# Side-chain swaps in a minibinder against PtsN

The target is PtsN, a PTS IIA-like nitrogen regulatory protein from Gammaproteobacteria. The site combines helical surfaces with neighbouring loops and a strand, and the 93-residue binder meets it mainly through its third and fourth helices.

Target sequence: MKLANLLSPDCTICAAPGNSKKNILEQISVLAANKISTSSAKELLNDLIDREKLSSTGIGKGIAIPHSKIDNTEQPVAVLITTDKAVDFDAIDNKPVDIFFALFVPEDSCQQHLETLASVAKYFSDKDNSKNVRRCTSADQLYRLVANG

Starting binder: SEKEIRKDLRDLFLKLVDKVKANNVDFMELKAMLKKIFEKYRDPSVTEEQLDRNTDHGFEHLVILAYHLADEADDDEVVDFVVSAILKIHNAQ

Structure prediction before any mutation:
Amino acid sequence: MKLANLLSPDCTICAAPGNSKKNILEQISVLAANKISTSSAKELLNDLIDREKLSSTGIGKGIAIPHSKIDNTEQPVAVLITTDKAVDFDAIDNKPVDIFFALFVPEDSCQQHLETLASVAKYFSDKDNSKNVRRCTSADQLYRLVANG
Amino acid sequence: SEKEIRKDLRDLFLKLVDKVKANNVDFMELKAMLKKIFEKYRDPSVTEEQLDRNTDHGFEHLVILAYHLADEADDDEVVDFVVSAILKIHNAQ
Repeated sequence: MKLANLLSPDCTICAAPGNSKKNILEQISVLAANKISTSSAKELLNDLIDREKLSSTGIGKGIAIPHSKIDNTEQPVAVLITTDKAVDFDAIDNKPVDIFFALFVPEDSCQQHLETLASVAKYFSDKDNSKNVRRCTSADQLYRLVANG
Repeated sequence: SEKEIRKDLRDLFLKLVDKVKANNVDFMELKAMLKKIFEKYRDPSVTEEQLDRNTDHGFEHLVILAYHLADEADDDEVVDFVVSAILKIHNAQ
């Protein structure tokens, strides 16, 4: 599966400020709201926070995959952010996170959501991929790397 | 608590590896095992609907655990095989 079908250049930020868990979720929500007409940034943020309360989406090794469901009239949206500092995110390995790949998928796409989550986790768990992602110095470079990967 | 749930999910994942290798995994059985974990640590305020949502998210936790543990196990092929089996079981629903 190619991640290019989910990601867009205007939802990709390289070296964003790594302030806090809430701040990163806010940055993700603002970007996603530009693509999601049925929800405000605040609503998307609240949905991400509620999902994080169940268990953190930090999968380890500095990687997190924040995610939530969106209205069935929407298309799937991804947001990719690398941060200038790793952020405490309560990840499964208790290490801070500097790579965030967020997923917003329609509620009726649950089966495809799990497949997409697995594909994203596989991509970023590859040591060469995560190394190359961290070496990116611009949003355009980051987008092209991940979209073509 | 979340820590206790994480531990039980890790234990389930290890059992799942053996079941996948034996081609002995069923969606309803796996869902029931996940539900049992979330029910064991159920806060009195958790509704039956919330329990069902948490159980459905259990499949996400297993995929996350698989790729987290892949590096420690040093056997990416086994992890990919198990994840593919989880997806196949989930899709058969």

All structures and outcomes here are computed, and none has been measured. Each design applies swaps to the binder and is compared with the reference, the best design so far.

Design 1. H68Y/D71M/N91R changes a histidine against target I92 and D93, an aspartate paired with target K61 and K127, and an asparagine against target Q111. The design ranks far higher than the start and becomes the reference. Y68 adds target G60 to its contacts, M71 trades the salt bridges for packing on target K61 and S125, and R91 gains a backbone hydrogen bond with target Q111 and a salt bridge to E115. Broader packing and the new charge pair may both help, but their shares cannot be separated.

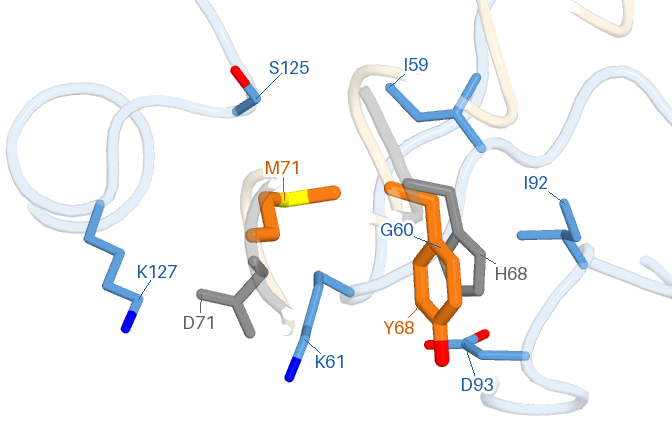
H68Y and D71M near target G60, K61, I92, D93 and S125, with old side chains gray, new ones orange and target residues blue. Here and below, any dashes link polar atoms that lie close in one sampled model; the description keeps to bonds found in a majority of the models.

Design 2. E60P replaces a helix 3 glutamate that forms a salt bridge with target R51, hydrogen-bonds to H67 and H113, and lies against L117. The design falls far behind in the prediction. P60 touches only target L114, and binder E2 and R6 lose their hydrogen bonds to the target's loops. Proline cannot supply the polar contacts and probably also strains the helix.

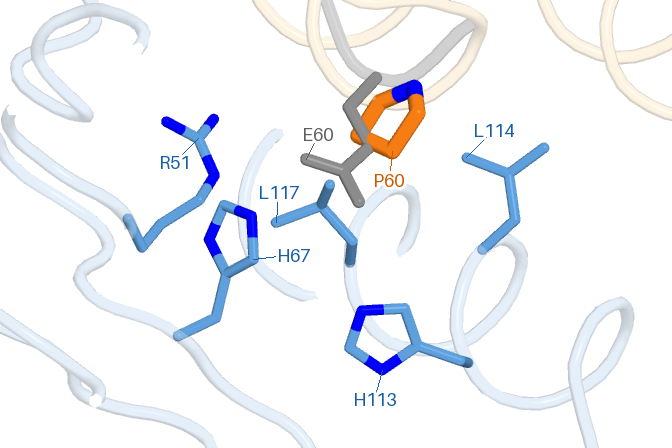
E60P among target R51, H67, H113, L114 and L117.

Design 3. L87I alters a helix 4 leucine that rests on target L114 and E115 and makes a backbone hydrogen bond with Q111. It ranks lower. I87 keeps the packing, but binder positions 87, 90 and 91 all lose hydrogen bonds with target Q111. Isoleucine branches closer to the backbone, which may shift how the helix sits.

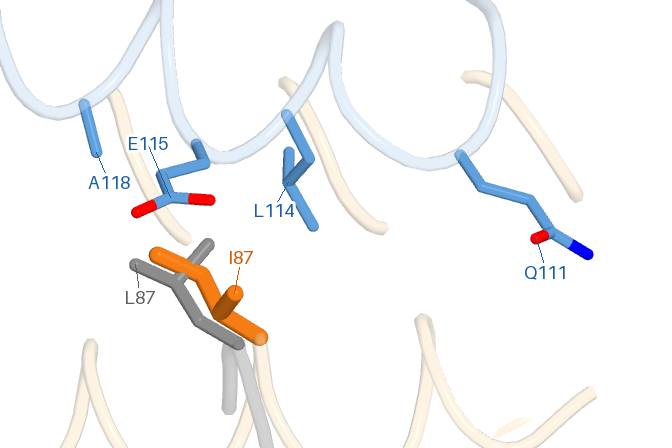
L87I beside target Q111, L114, E115 and A118.

Design 4. F81R replaces a helix 4 phenylalanine that has no stable contact with the target. The design comes out ahead in the prediction, and the swap is carried forward. R81 makes no lasting contact either, and binder H61 eases off target S55, so the interface does not explain the gain.

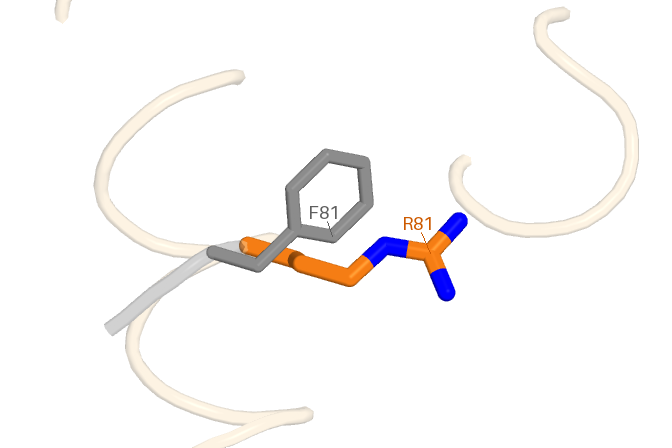
F81R, with no target residue near enough to draw.

Design 5. M71F changes the helix 3 methionine lying across target I59, K61 and S125. This design is predicted to bind more weakly. F71 reaches target K127 but gives up I59, while binder Y67 loses target S125. A flexible chain seems to fit here better than a rigid ring.

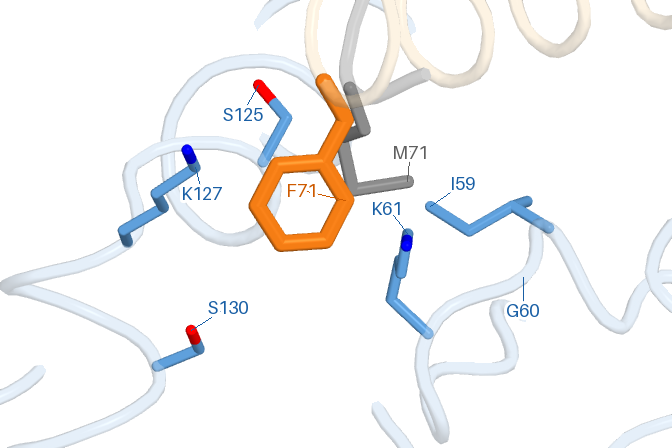
M71F near target I59, K61, S125 and K127.

Design 6. K7Q swaps a helix 1 lysine that does not engage the target. The ranking is essentially unchanged, and the reference stands. Q7 also stays clear of the target, which suggests that this charge matters little.

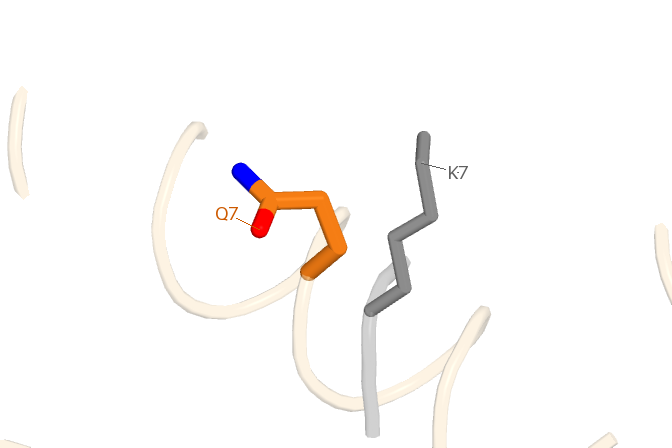
K7Q, with no target residue in drawing range.

Design 7. F38W/L65F/E72D alters a phenylalanine against target L54, a leucine that grazes target I92, and a glutamate paired with target K61. The combination ranks lower. W38 only brushes L54, F65 settles on I92, and D72 keeps the salt bridge. Binder R6 shifts its backbone partner from target D90 to I92. The larger rings may be awkward to accommodate, though no single swap can be blamed.

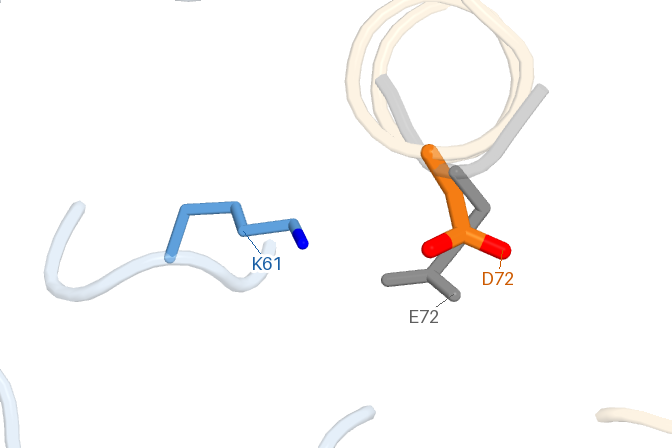
E72D beside target K61.

Design 8. H61Q replaces a helix 3 histidine in marginal contact with target S55. The design is predicted to bind more tightly and becomes the reference. Q61 both presses against S55 and hydrogen-bonds to it, probably because its flexible amide reaches the serine more easily than a ring does. Binder D74 also gains contact with target K127, while binder H57 leaves target R51.

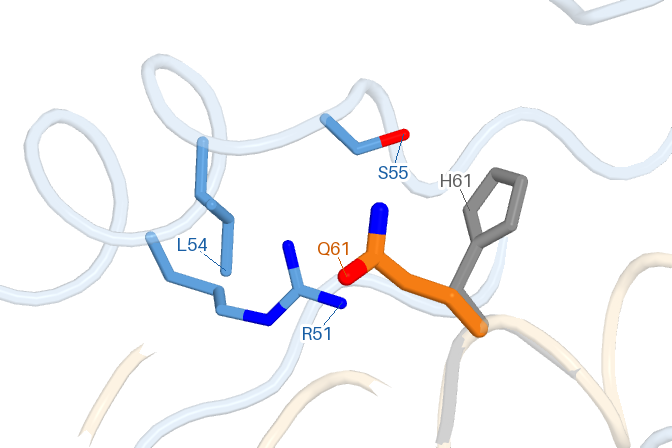
H61Q near target R51, L54 and S55.

Design 9. E60D shortens the glutamate that bonds with target R51, H67 and H113. It comes out about level with the reference and is not kept. D60 loses the R51 salt bridge but retains both histidine hydrogen bonds and the packing on target L117. The bonds to the histidines thus appear to matter more than the bridge.

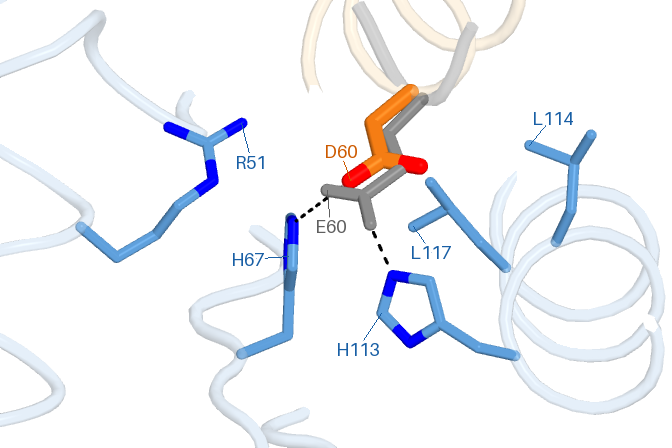
E60D among target R51, H67, H113 and L117.

Design 10. D52A removes a helix 3 carboxylate with no regular partner on the target. The design comes out behind in the prediction. A52 has no partner either. Binder H57 gains a hydrogen bond to target R51, while binder E2 loses its bond to target S56 and binder Y68 leaves target I59. The effect is presumably indirect, and these mixed shifts do not clearly explain it.

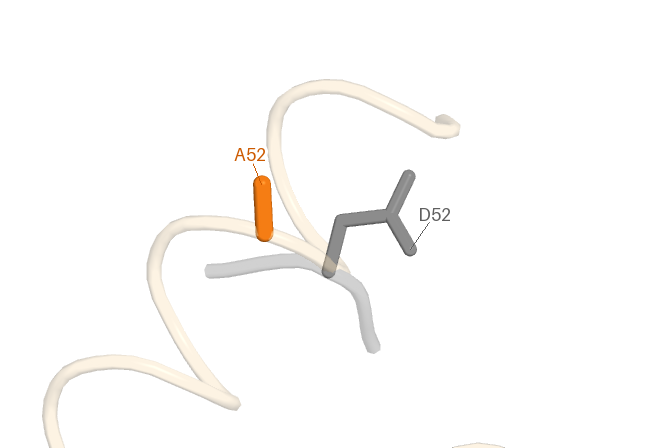
D52A, with no target residue close enough to show.

Design 11. R6H changes a helix 1 arginine that hydrogen-bonds to the backbone of target D90 and leans on I92. The prediction hardly moves, so R6 stays. H6 keeps only the I92 contact, while binder Q61 gains hydrogen bonds to target R51 and the S56 backbone. The D90 bond may be dispensable, or these gains may offset it.

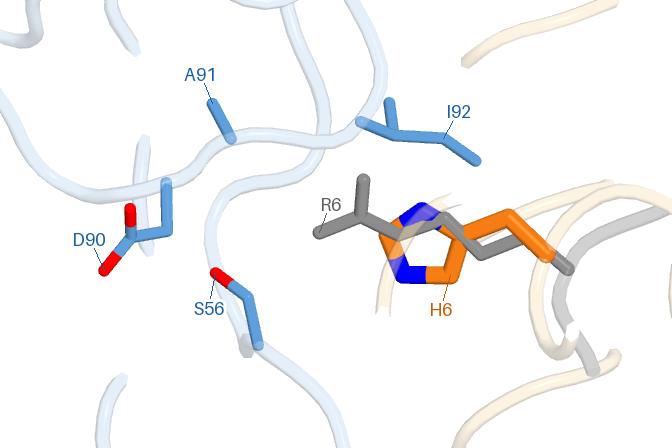
R6H near target S56, D90, A91 and I92.

Design 12. D76S replaces a helix 4 aspartate that forms a salt bridge with target K122. The design ranks about the same, leaving the reference in place. S76 makes no persistent contact. Binder D80 also pairs with that lysine, which may make the lost bridge redundant.

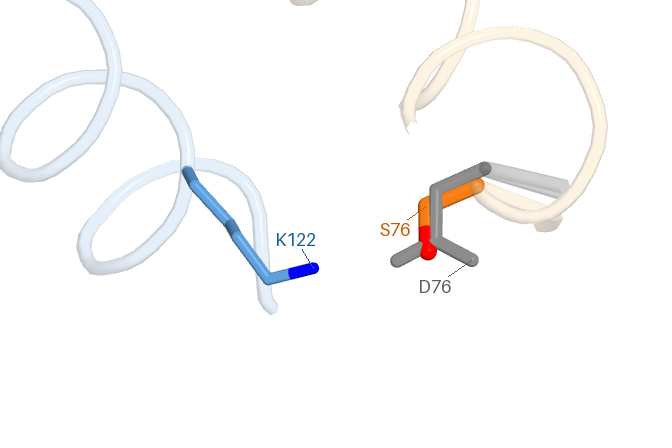
D76S beside target K122.

Design 13. E2R/F59Q/L65V changes a glutamate touching target S55 and the S56 backbone, a phenylalanine against target L114, and the leucine at the edge of target I92. It ranks far lower. R2 pairs with target D90 but comes close to the like charge of target K21. Q59 scarcely reaches L114, V65 contacts I92, and binder Y68 loses target I59 and G60. Repulsion and reduced hydrophobic packing are both plausible causes.

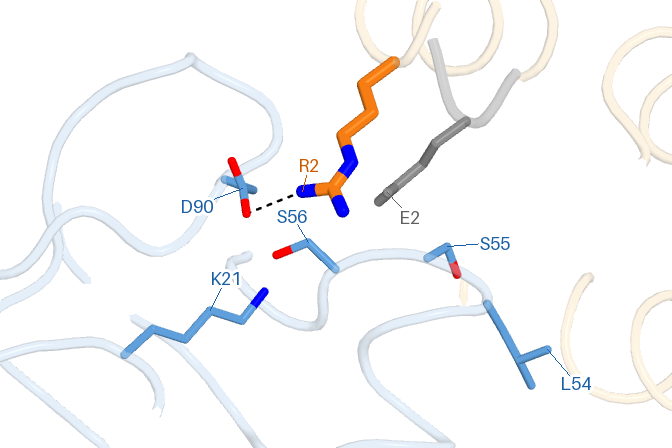
E2R near target K21, S55, S56 and D90.

Design 14. F38Y/N54S/M71Y alters a phenylalanine now without steady target contact, an asparagine against target L54, and the methionine on target I59, K61 and S125. The predicted binding is much weaker. Neither Y38 nor S54 holds a contact, and Y71 exchanges target I59 for K127, as F71 did. Binder Y68 loses I59 too. This fits a poor tolerance for rings at position 71, though the other swaps may contribute.

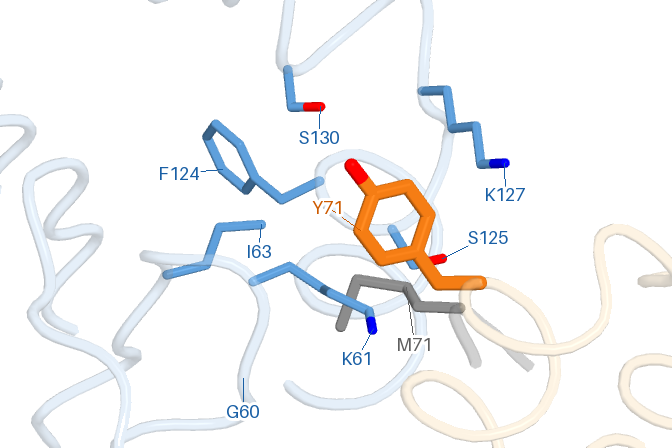
M71Y near target K61, F124, S125 and K127.

Design 15. R6Y/H57Y/Y68M replaces the arginine at target D90 and I92, a histidine on target L54, and the tyrosine spanning target I59, G60, I92 and D93. The design ranks below the reference. Y6 trades D90 for target S55 and S56, and Y57 adds target R51 and H67, but M68 retains only I59 and I92. Narrower coverage of the loops may outweigh the additions, although it is not tested alone.

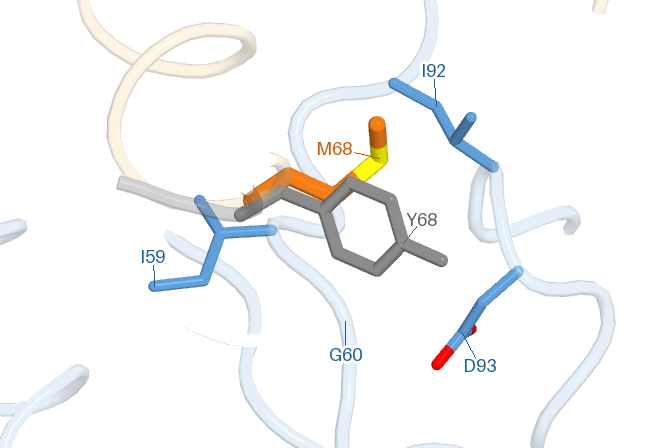
Y68M among target I59, G60, I92 and D93.

Design 16. E60N/Y67Q/D80E changes the glutamate bonded to target R51, H67 and H113, a tyrosine covering target A118, A121, K122 and S125, and an aspartate paired with target K122. It finishes far behind in the prediction. N60 packs without any of the polar bonds, Q67 keeps only A121, and neither E80 nor binder D76 bridges to K122. Any of these losses could contribute to the drop.

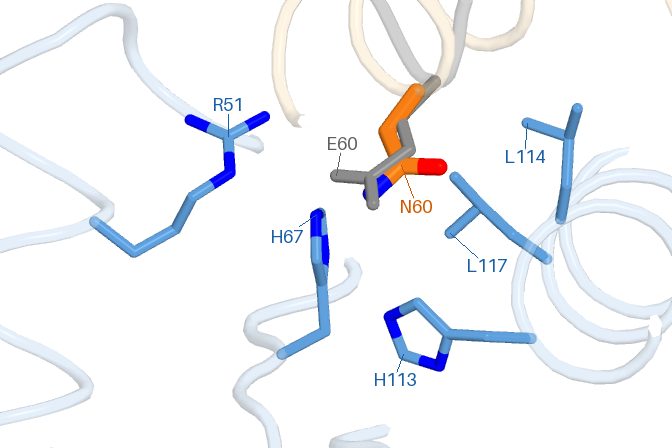
E60N among target R51, H67, H113 and L117.

Design 8 is the best overall, carrying H61Q/H68Y/D71M/F81R/N91R. It ranks far above the start, and its interface is predicted with confidence.

Final binder: SEKEIRKDLRDLFLKLVDKVKANNVDFMELKAMLKKIFEKYRDPSVTEEQLDRNTDHGFEQLVILAYYLAMEADDDEVVDRVVSAILKIHRAQ

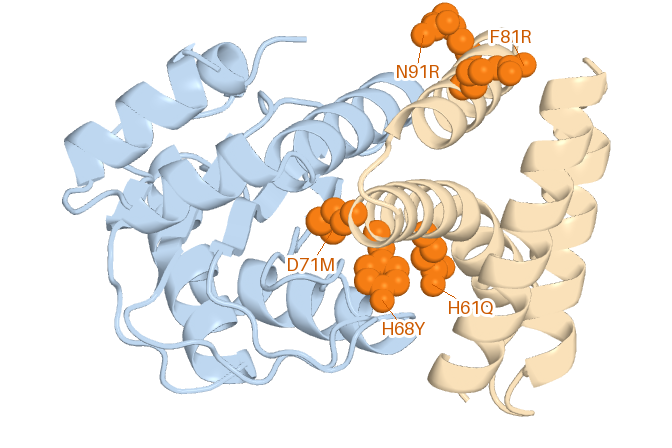
The final complex, with the target pale blue, the binder pale orange and side chains that differ from the start as orange spheres.

Against this target, the predictions favor an interface centred on binder helix 3. Position 60 takes a carboxylate, glutamate or aspartate, facing target H67 and H113. Glutamine at 61 suits target S55, and flexible methionine at 71 suits target I59, K61 and S125. On helix 4, leucine at 87 covers target L114 and E115, with binder H90 and R91 bonding to target Q111. Arginine at 81 is favored without an evident contact.

Evidence from combined swaps also supports tyrosines at binder positions 67 and 68, over the target's A118–S125 helix face and its I59 and I92 loops. It likewise points to phenylalanine at 59 against target L114, arginine at 91 for target E115, and at least one acid paired with target K122.

The predictions disfavor proline at binder position 60, aromatic rings at 71, isoleucine at 87, alanine at 52 and, less certainly, a positive charge at 2 near target K21.